Student: The surface this binder covers is a patch of hydrophobic strand residues, bordered by a loop and a helix, on a VOC family protein from Sulfuricurvum sp.

The target sequence is: MQNLIVNLAVRDIGESIAYYRDILGFTPIMAVSEDKSSFSPELEEGKRYLFAMVQSGGVEIMLQQDESLREDVGDFFTDIGASVTFYIRVDDVDGWYETIAPKVEIIKPIETTWYGMREFYIRDINGYVLAFATQVI

The starting minibinder, of 65 residues, is: NEYRFSAPGRIFWEVLQIQMEEIKSLDDPEEIREGVEELVDFLERFGERFGFDVEELKKEIEKLQ

Modelled complex:
């Protein structure tokens, strides 16, 4: 095994890019239009997309429109979202919490855990659960 | 060549094919060069992530100049 890159099924690529960019501070690095005529990270008004990649530091996330992913891999999921959490290590989780907490659905408020992590959990626009954490011990 | 390793790999491959056909339709040498440069940059940034032979495909794209 060499690396892991997650590919998240989403309902709307443009809305998901805007959420990850504007709320979670990710940088879009690629967006593929539905007709595949464009691969620019900059979204064009009125254009529909089927795939994107977003990045923040060493974290890369792929996003694929749910219908496109079903076409490619099959009908392996009923609903978008998962019984999984994405645990993201960050440099300053307290500052990050202060920045994004007013803008997102909080699953679990920030706390310091018995295992030495300061962390909080959110639900994204598609129902995926993300944790942000800094090691404090 | 057909590189169909994954869902994102298929999308990446189809983008390459569509963009190469679009470049072949151009008449202006500067537009061709700009199109080749953009597509080579795209390939160099993302191609290995999707399991493509970047150097082989780069050579194919650069023949369009």
């Amino acid at each position: 095994m060499q690396n892991l890159i997650v590919n998240l099924a989403v309902r709307d690529i443009g809305e998901s890019i805007a959420y990850y960019r504007d709320i979670l501070g990710f940088t879009p690095i690629m967006a593929v239009s539905e007709d595949k005529s464009s691969f620019s990270p900059e979204l064009e008004e009125g254009k529909r997309y089927l795939f994107a990649m977003v990045q923040s530091g060493g974290v890369e996330i792929m996003l694929q429109q749910d219908e496109s992913l079903r076409e490619d891999v099959g009908d392996f999921f009923t609903d978008i979202g998962a019984s999984v959490t994405f645990y993201i290590r960050v440099d300053d989780v307290d500052g990050w919490y202060e920045t994004i907490a007013p803008k997102v659905e909080i699953i679990k408020p920030i706390e310091t855990t018995w295992y030495g992590m300061r962390e909080f959990y959110i639900r994204d626009i598609n129902g995926y659960v993300l944790a942000f954490a800094t090691q404090v011990i | 060549n057909e590189y169909r390793f994954s869902a994102p790999g298929r999308i990446f491959w189809e983008v390459l094919q569509i963009q190469m056909e679009e470049i072949k339709s151009l008449d202006d040498p500067e537009e061709i060069r700009e199109g080749v440069e953009e597509l080579v940059d795209f390939l160099e940034r993302f191609g290995e992530r999707f399991g493509f032979d970047v150097e082989e495909l780069k050579k194919e794209i650069e023949k369009l100049q």

How do they fit together?

Tutor: Every structure and outcome here is computed, and none comes from an experiment. The binder's first helix runs past target Asp72, Phe51 and Lys36. Its second covers target Ile29, Met30 and Met53, and both meet target Phe39 in the loop.

Student: What does Gln19Glu/Phe46Leu do to the starting design?

Tutor: It is predicted to destabilize the complex greatly. Binder Gln19 hydrogen-bonds to the backbone of target Ser37, and binder Phe46 rests against target Ile29, Met30 and Met53. The candidate has no reliable modelled placement, so contacts cannot tell us which mutation matters.

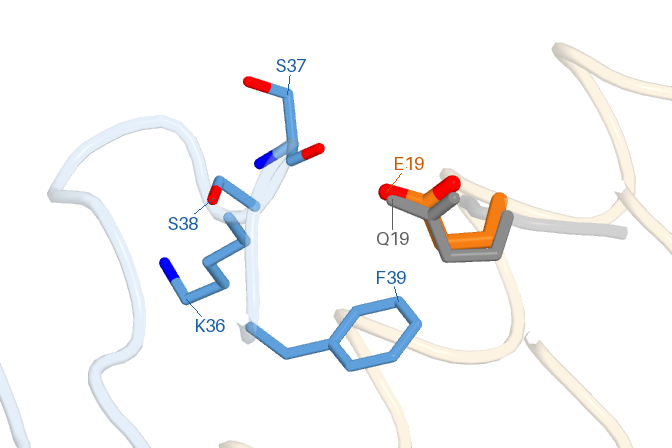
Gln19Glu near target Ser37 and Phe39, with the old side chain gray, the new one orange and target residues blue. Only one of the repeated predictions is pictured each time, with dashes for its possible hydrogen bonds; the text counts only contacts that most of the models share.

Student: And Glu38Phe/Leu39Ile, in the second helix?

Tutor: This pair is predicted to destabilize the complex. Both original residues touch target Phe39. The new phenylalanine still does, but the isoleucine loses steady contact, perhaps because it branches closer to the backbone than leucine.

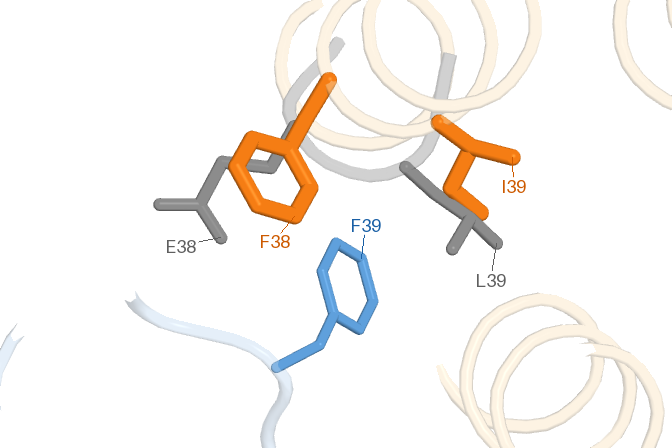
Glu38Phe/Leu39Ile beside target Phe39.

Student: What about Arg10Lys alone?

Tutor: Predicted stability is essentially unchanged. Lysine loses arginine's packing against target Asp72 but keeps the salt bridge, suggesting that either positive side chain serves. The starting design remains the current lead.

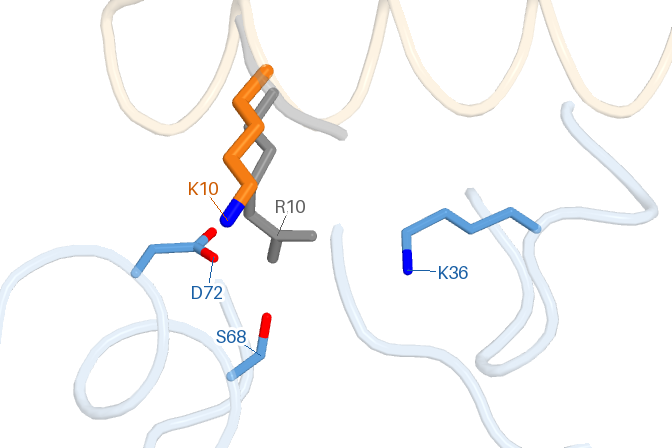
Arg10Lys with target Lys36, Ser68 and Asp72.

Student: How does Gln19Asn fare?

Tutor: It is predicted to stabilize the complex, and this candidate becomes the current lead. The shorter amide keeps the hydrogen bond to target Ser37's backbone and the contact with target Phe39. Binder Ile18 now also reaches that serine, so the helix may sit more snugly against the loop.

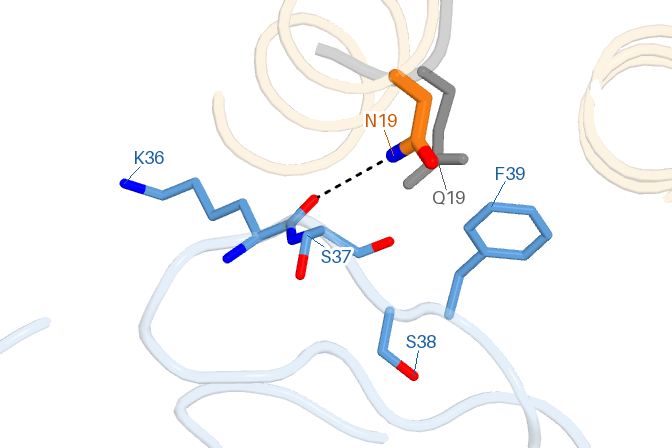
Gln19Asn beside target Lys36, Ser37 and Phe39.

Student: From there, what happens with Leu39Trp/Phe46Ala?

Tutor: Strong destabilization is predicted, with no dependable bound structure. Tryptophan might crowd target Phe39 where leucine fits, while alanine removes the ring covering target Ile29, Met30 and Met53. Either could be responsible.

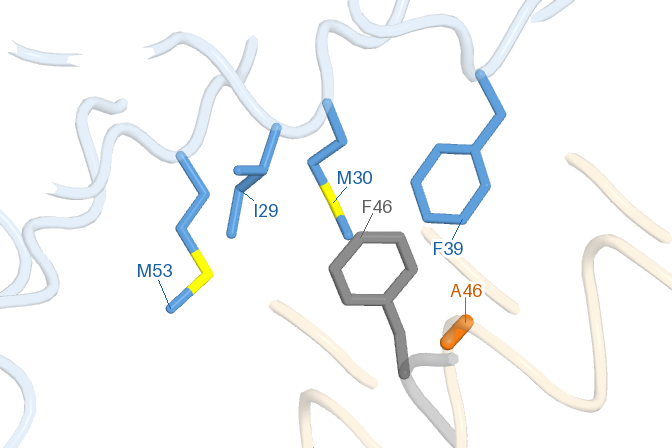
Phe46Ala with target Ile29, Met30 and Met53.

Student: And Ile11Leu/Arg45Tyr?

Tutor: The complex is predicted to be destabilized. Binder Ile11 nestles among target Val32, Leu50, Phe51 and Gln64; leucine keeps only Phe51 of these and picks up target Lys36. Binder position 45 is peripheral with either residue, which points tentatively to shape at position 11.

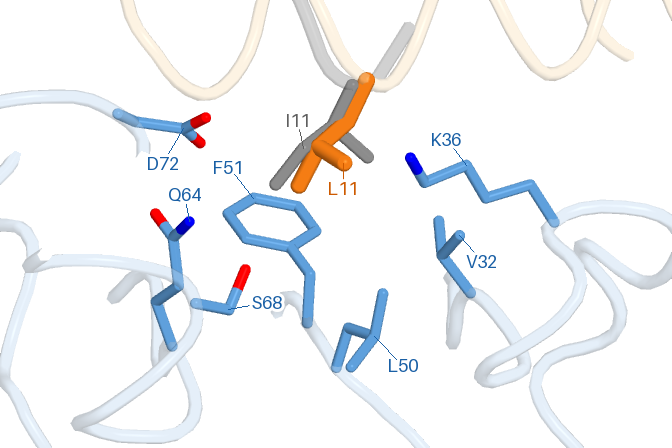
Ile11Leu among target Val32, Lys36, Leu50, Phe51 and Gln64.

Student: What comes of Leu39Lys/Phe50Lys?

Tutor: These mutations are predicted to destabilize the complex severely, leaving its arrangement uncertain. Binder Leu39 lies against target Phe39, and binder Phe50 against target Met30 and Met53. Burying charges on such nonpolar surfaces is probably costly.

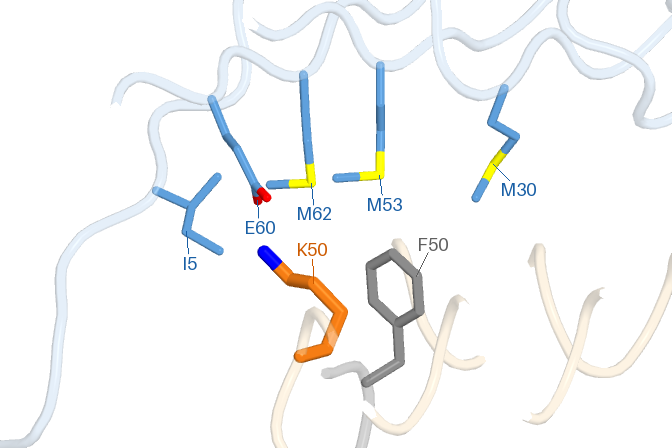
Phe50Lys, overlaid on the current lead's pose, near target Met30, Met53 and Glu60.

Student: How about Ile11Asn/Glu22Gln?

Tutor: That is predicted to destabilize the complex. Asparagine trades isoleucine's packing for hydrogen bonds to target Lys36 and Asp72, and binder Pro8 loses target Phe51 and Met62. Binder position 22 only grazes target Ser37 either way. The new bonds apparently cannot repay the lost hydrophobic contact.

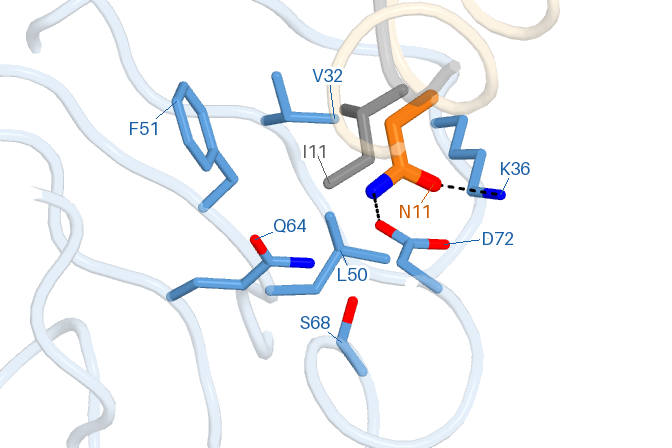
Ile11Asn with target Lys36, Phe51 and Asp72.

Student: What do two valines do, in Glu38Val/Phe42Val?

Tutor: A large destabilization is predicted. Both positions still touch target Phe39, but binder position 42 no longer spans across to target Met30. Binder Phe12 picks up that methionine, seemingly without compensating.

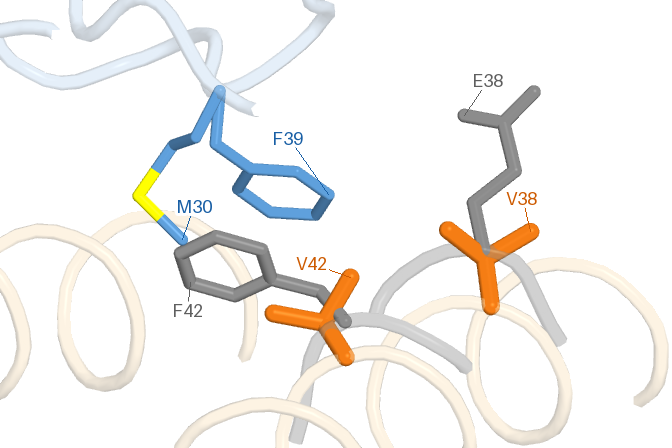
Glu38Val/Phe42Val beside target Met30 and Phe39.

Student: And Leu39Asn/Phe42Met?

Tutor: It too is predicted to destabilize the complex greatly. Methionine keeps the ring's partners, but asparagine only brushes target Phe39. Binder Phe12 and Leu16 now meet that residue, while binder Ile18 and Asn19 lose target Ser37, suggesting a rearranged grip on the loop.

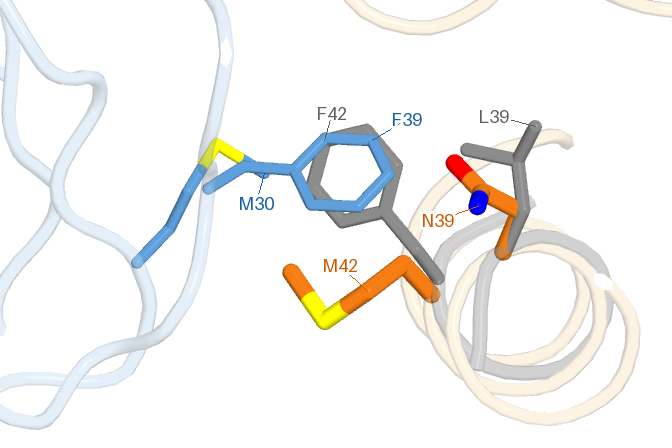
Leu39Asn/Phe42Met beside target Met30 and Phe39.

Student: What is the effect of Asn19Thr/Glu22His?

Tutor: The prediction is a destabilized complex. Threonine loses asparagine's hydrogen bond to target Ser37's backbone and most of its contact with target Phe39. Histidine gives up only a faint touch on that serine, so binder position 19 is the likelier cause.

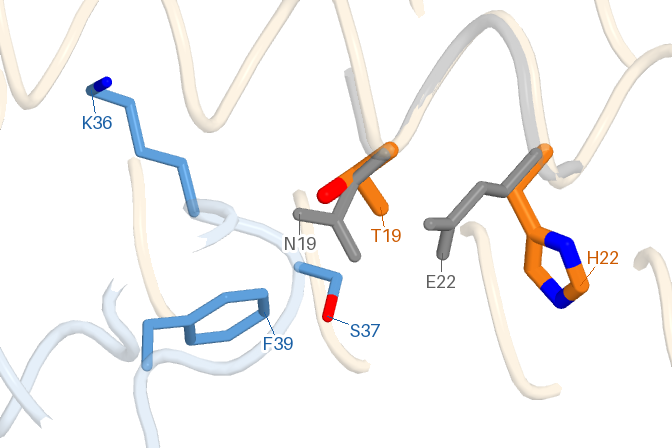
Asn19Thr/Glu22His near target Lys36, Ser37 and Phe39.

Student: How does Ala7Ser/Ile18Val compare?

Tutor: It is predicted to stabilize the complex, and both mutations join the current lead. Serine keeps alanine's contact with target Asp72 and adds hydrogen bonds to it and to target Gln64. Valine, like isoleucine, lies against target Lys36 and Ser37. The new hydroxyl is a plausible explanation, though no candidate isolates it.

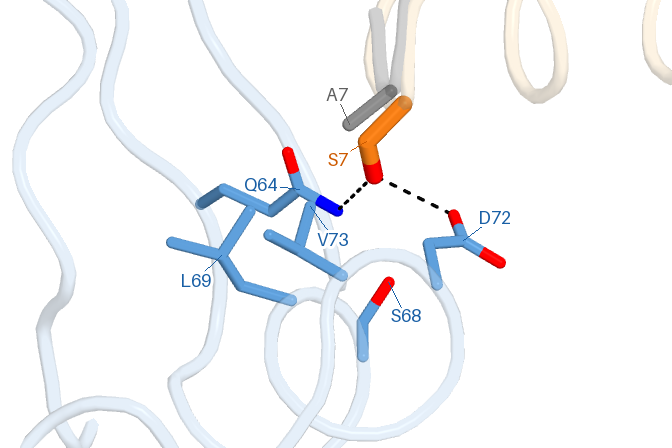
Ala7Ser with target Gln64 and Asp72.

Student: What about Glu14Asp/Phe46His?

Tutor: This pair is also predicted to stabilize the complex and is carried into the current lead. Aspartate preserves the salt bridge to target Lys36. Histidine keeps a ring against target Ile29 and Met30 and adds a hydrogen bond to that isoleucine's backbone. It gives up target Met53, which binder Arg49 now contacts along with target Ile5. A polar ring may suit this spot, but the two mutations' effects cannot be separated.

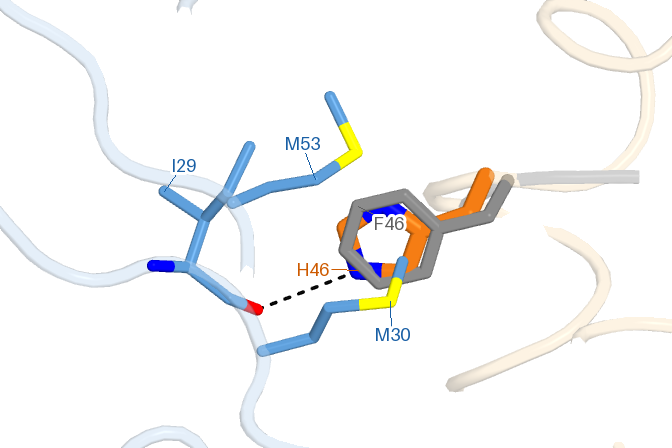
Phe46His against target Ile29, Met30 and Met53.

Student: And Val15Ile/Phe50Leu?

Tutor: Together they are predicted to destabilize the complex sharply. Isoleucine retains target Val32 and Phe39 but loses target Lys36. Leucine makes no lasting contact where phenylalanine reaches target Met30 and Met53, so hydrophobicity without reach may be insufficient.

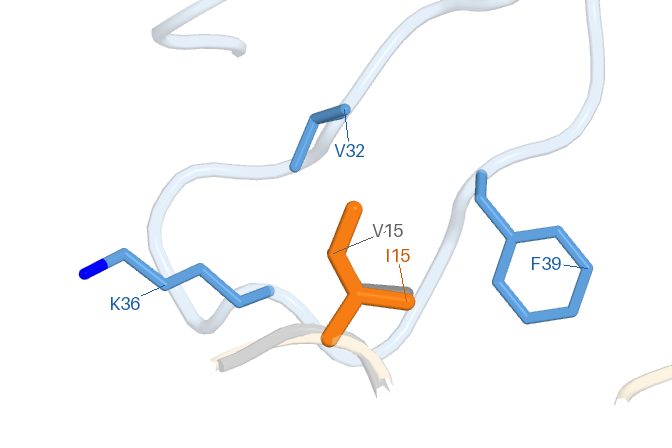
Val15Ile among target Val32, Lys36 and Phe39.

Student: What follows from Arg10Leu/Ile11Glu?

Tutor: The complex is predicted to be heavily destabilized. Leucine forfeits the salt bridge to target Asp72. Glutamate gains one with target Lys36, but loses isoleucine's packing with target Val32, Leu50 and Gln64 and sits near that aspartate, which probably repels it.

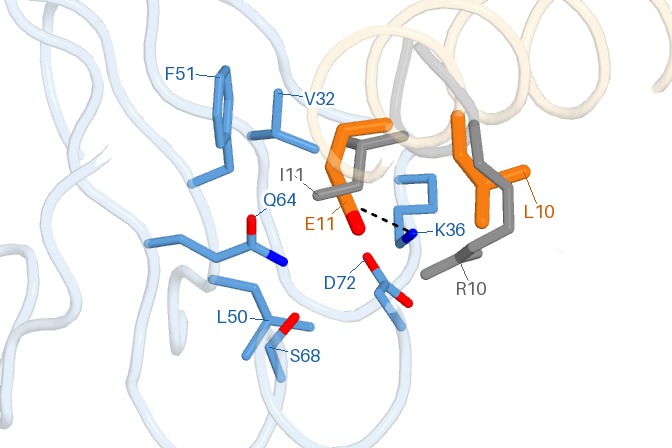
Arg10Leu/Ile11Glu with target Lys36, Phe51 and Asp72.

Student: How does Ser7Asn/Phe42Tyr do?

Tutor: It is predicted to destabilize the complex. Asparagine still bonds to target Asp72 and adds contact with target Val73, but swaps its hydrogen bond from target Gln64 to target Asn7. Tyrosine keeps target Met30 and Phe39. These contacts offer no clear explanation.

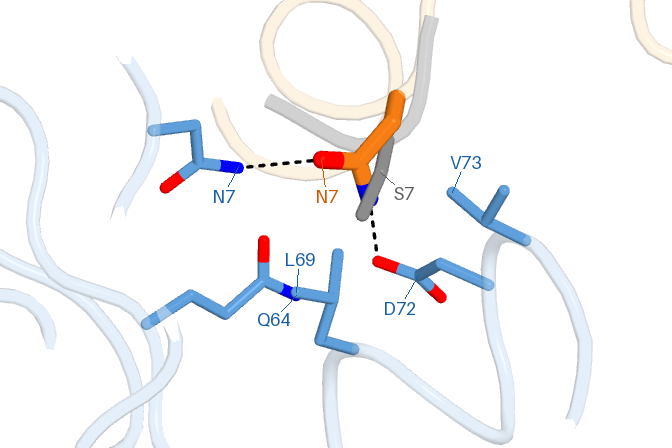
Ser7Asn near target Asn7, Gln64, Asp72 and Val73.

Student: And Asp14Tyr/Leu39Tyr?

Tutor: Here the predicted destabilization is large. Binder Tyr14 touches target Lys36 but cannot form aspartate's salt bridge, and binder Tyr39 scarcely meets target Phe39. Binder Asn19 also loses a hydrogen bond to that lysine's backbone, so the hold on the loop seems to loosen.

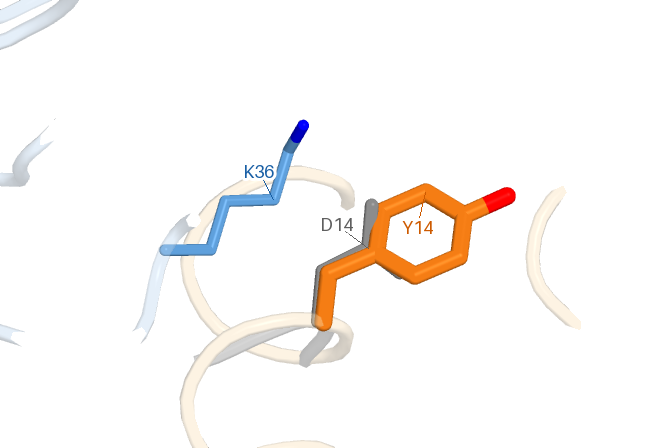
Asp14Tyr beside target Lys36.

Student: What does Glu22Arg/Phe42Thr do?

Tutor: This candidate is predicted to destabilize the complex. Arginine loses a marginal contact with target Ser37, while threonine keeps target Phe39 but not Met30. Binder Phe50 also loses that methionine, and although binder Phe12 gains it, the patch may be less well covered.

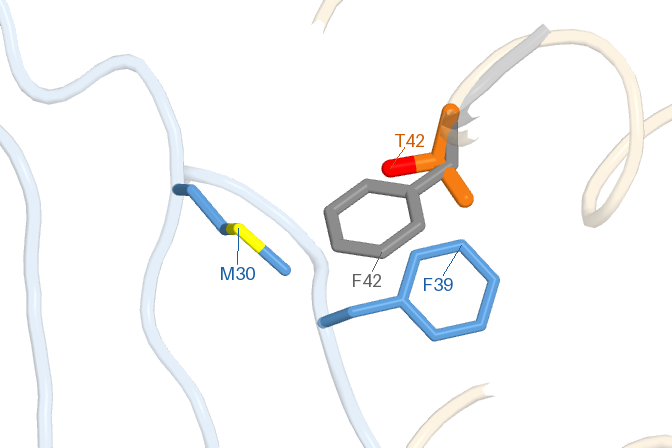
Phe42Thr beside target Met30 and Phe39.

Student: Which design comes out best, and what does this target want?

Tutor: The best carries Ala7Ser/Glu14Asp/Ile18Val/Gln19Asn/Phe46His and is predicted to form a far more stable complex than the starting design.

Its sequence is: NEYRFSSPGRIFWDVLQVNMEEIKSLDDPEEIREGVEELVDFLERHGERFGFDVEELKKEIEKLQ

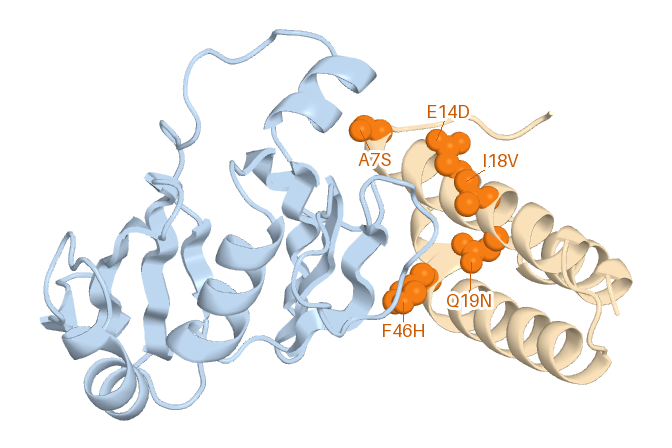
The whole final complex, with the target pale blue, the binder pale orange and side chains that differ from the start as orange spheres.

Tutor: The predictions favor a closely fitted hydrophobic center. That means binder Pro8 and Ile11 on target Phe51, binder Val15, Leu39 and Phe42 around target Phe39, and binder Phe50 across target Met30 and Met53.

Around it, they favor compact hydrogen-bonding side chains: binder Ser7 for target Gln64 and Asp72, binder Asn19 for the loop backbone, and binder His46 for the backbone of target Ile29. Complementary charges complete the rim, with binder Arg10 or Lys10 facing target Asp72, binder Asp14 facing target Lys36, and binder Arg49 facing target Glu60.

Since most mutations come in pairs, individual lessons are tentative. Still, the predictions argue against putting charged or polar residues in the center, replacing the rings at binder positions 42, 46 and 50 with smaller side chains, or assuming that leucine and isoleucine are interchangeable at binder positions 11 and 39.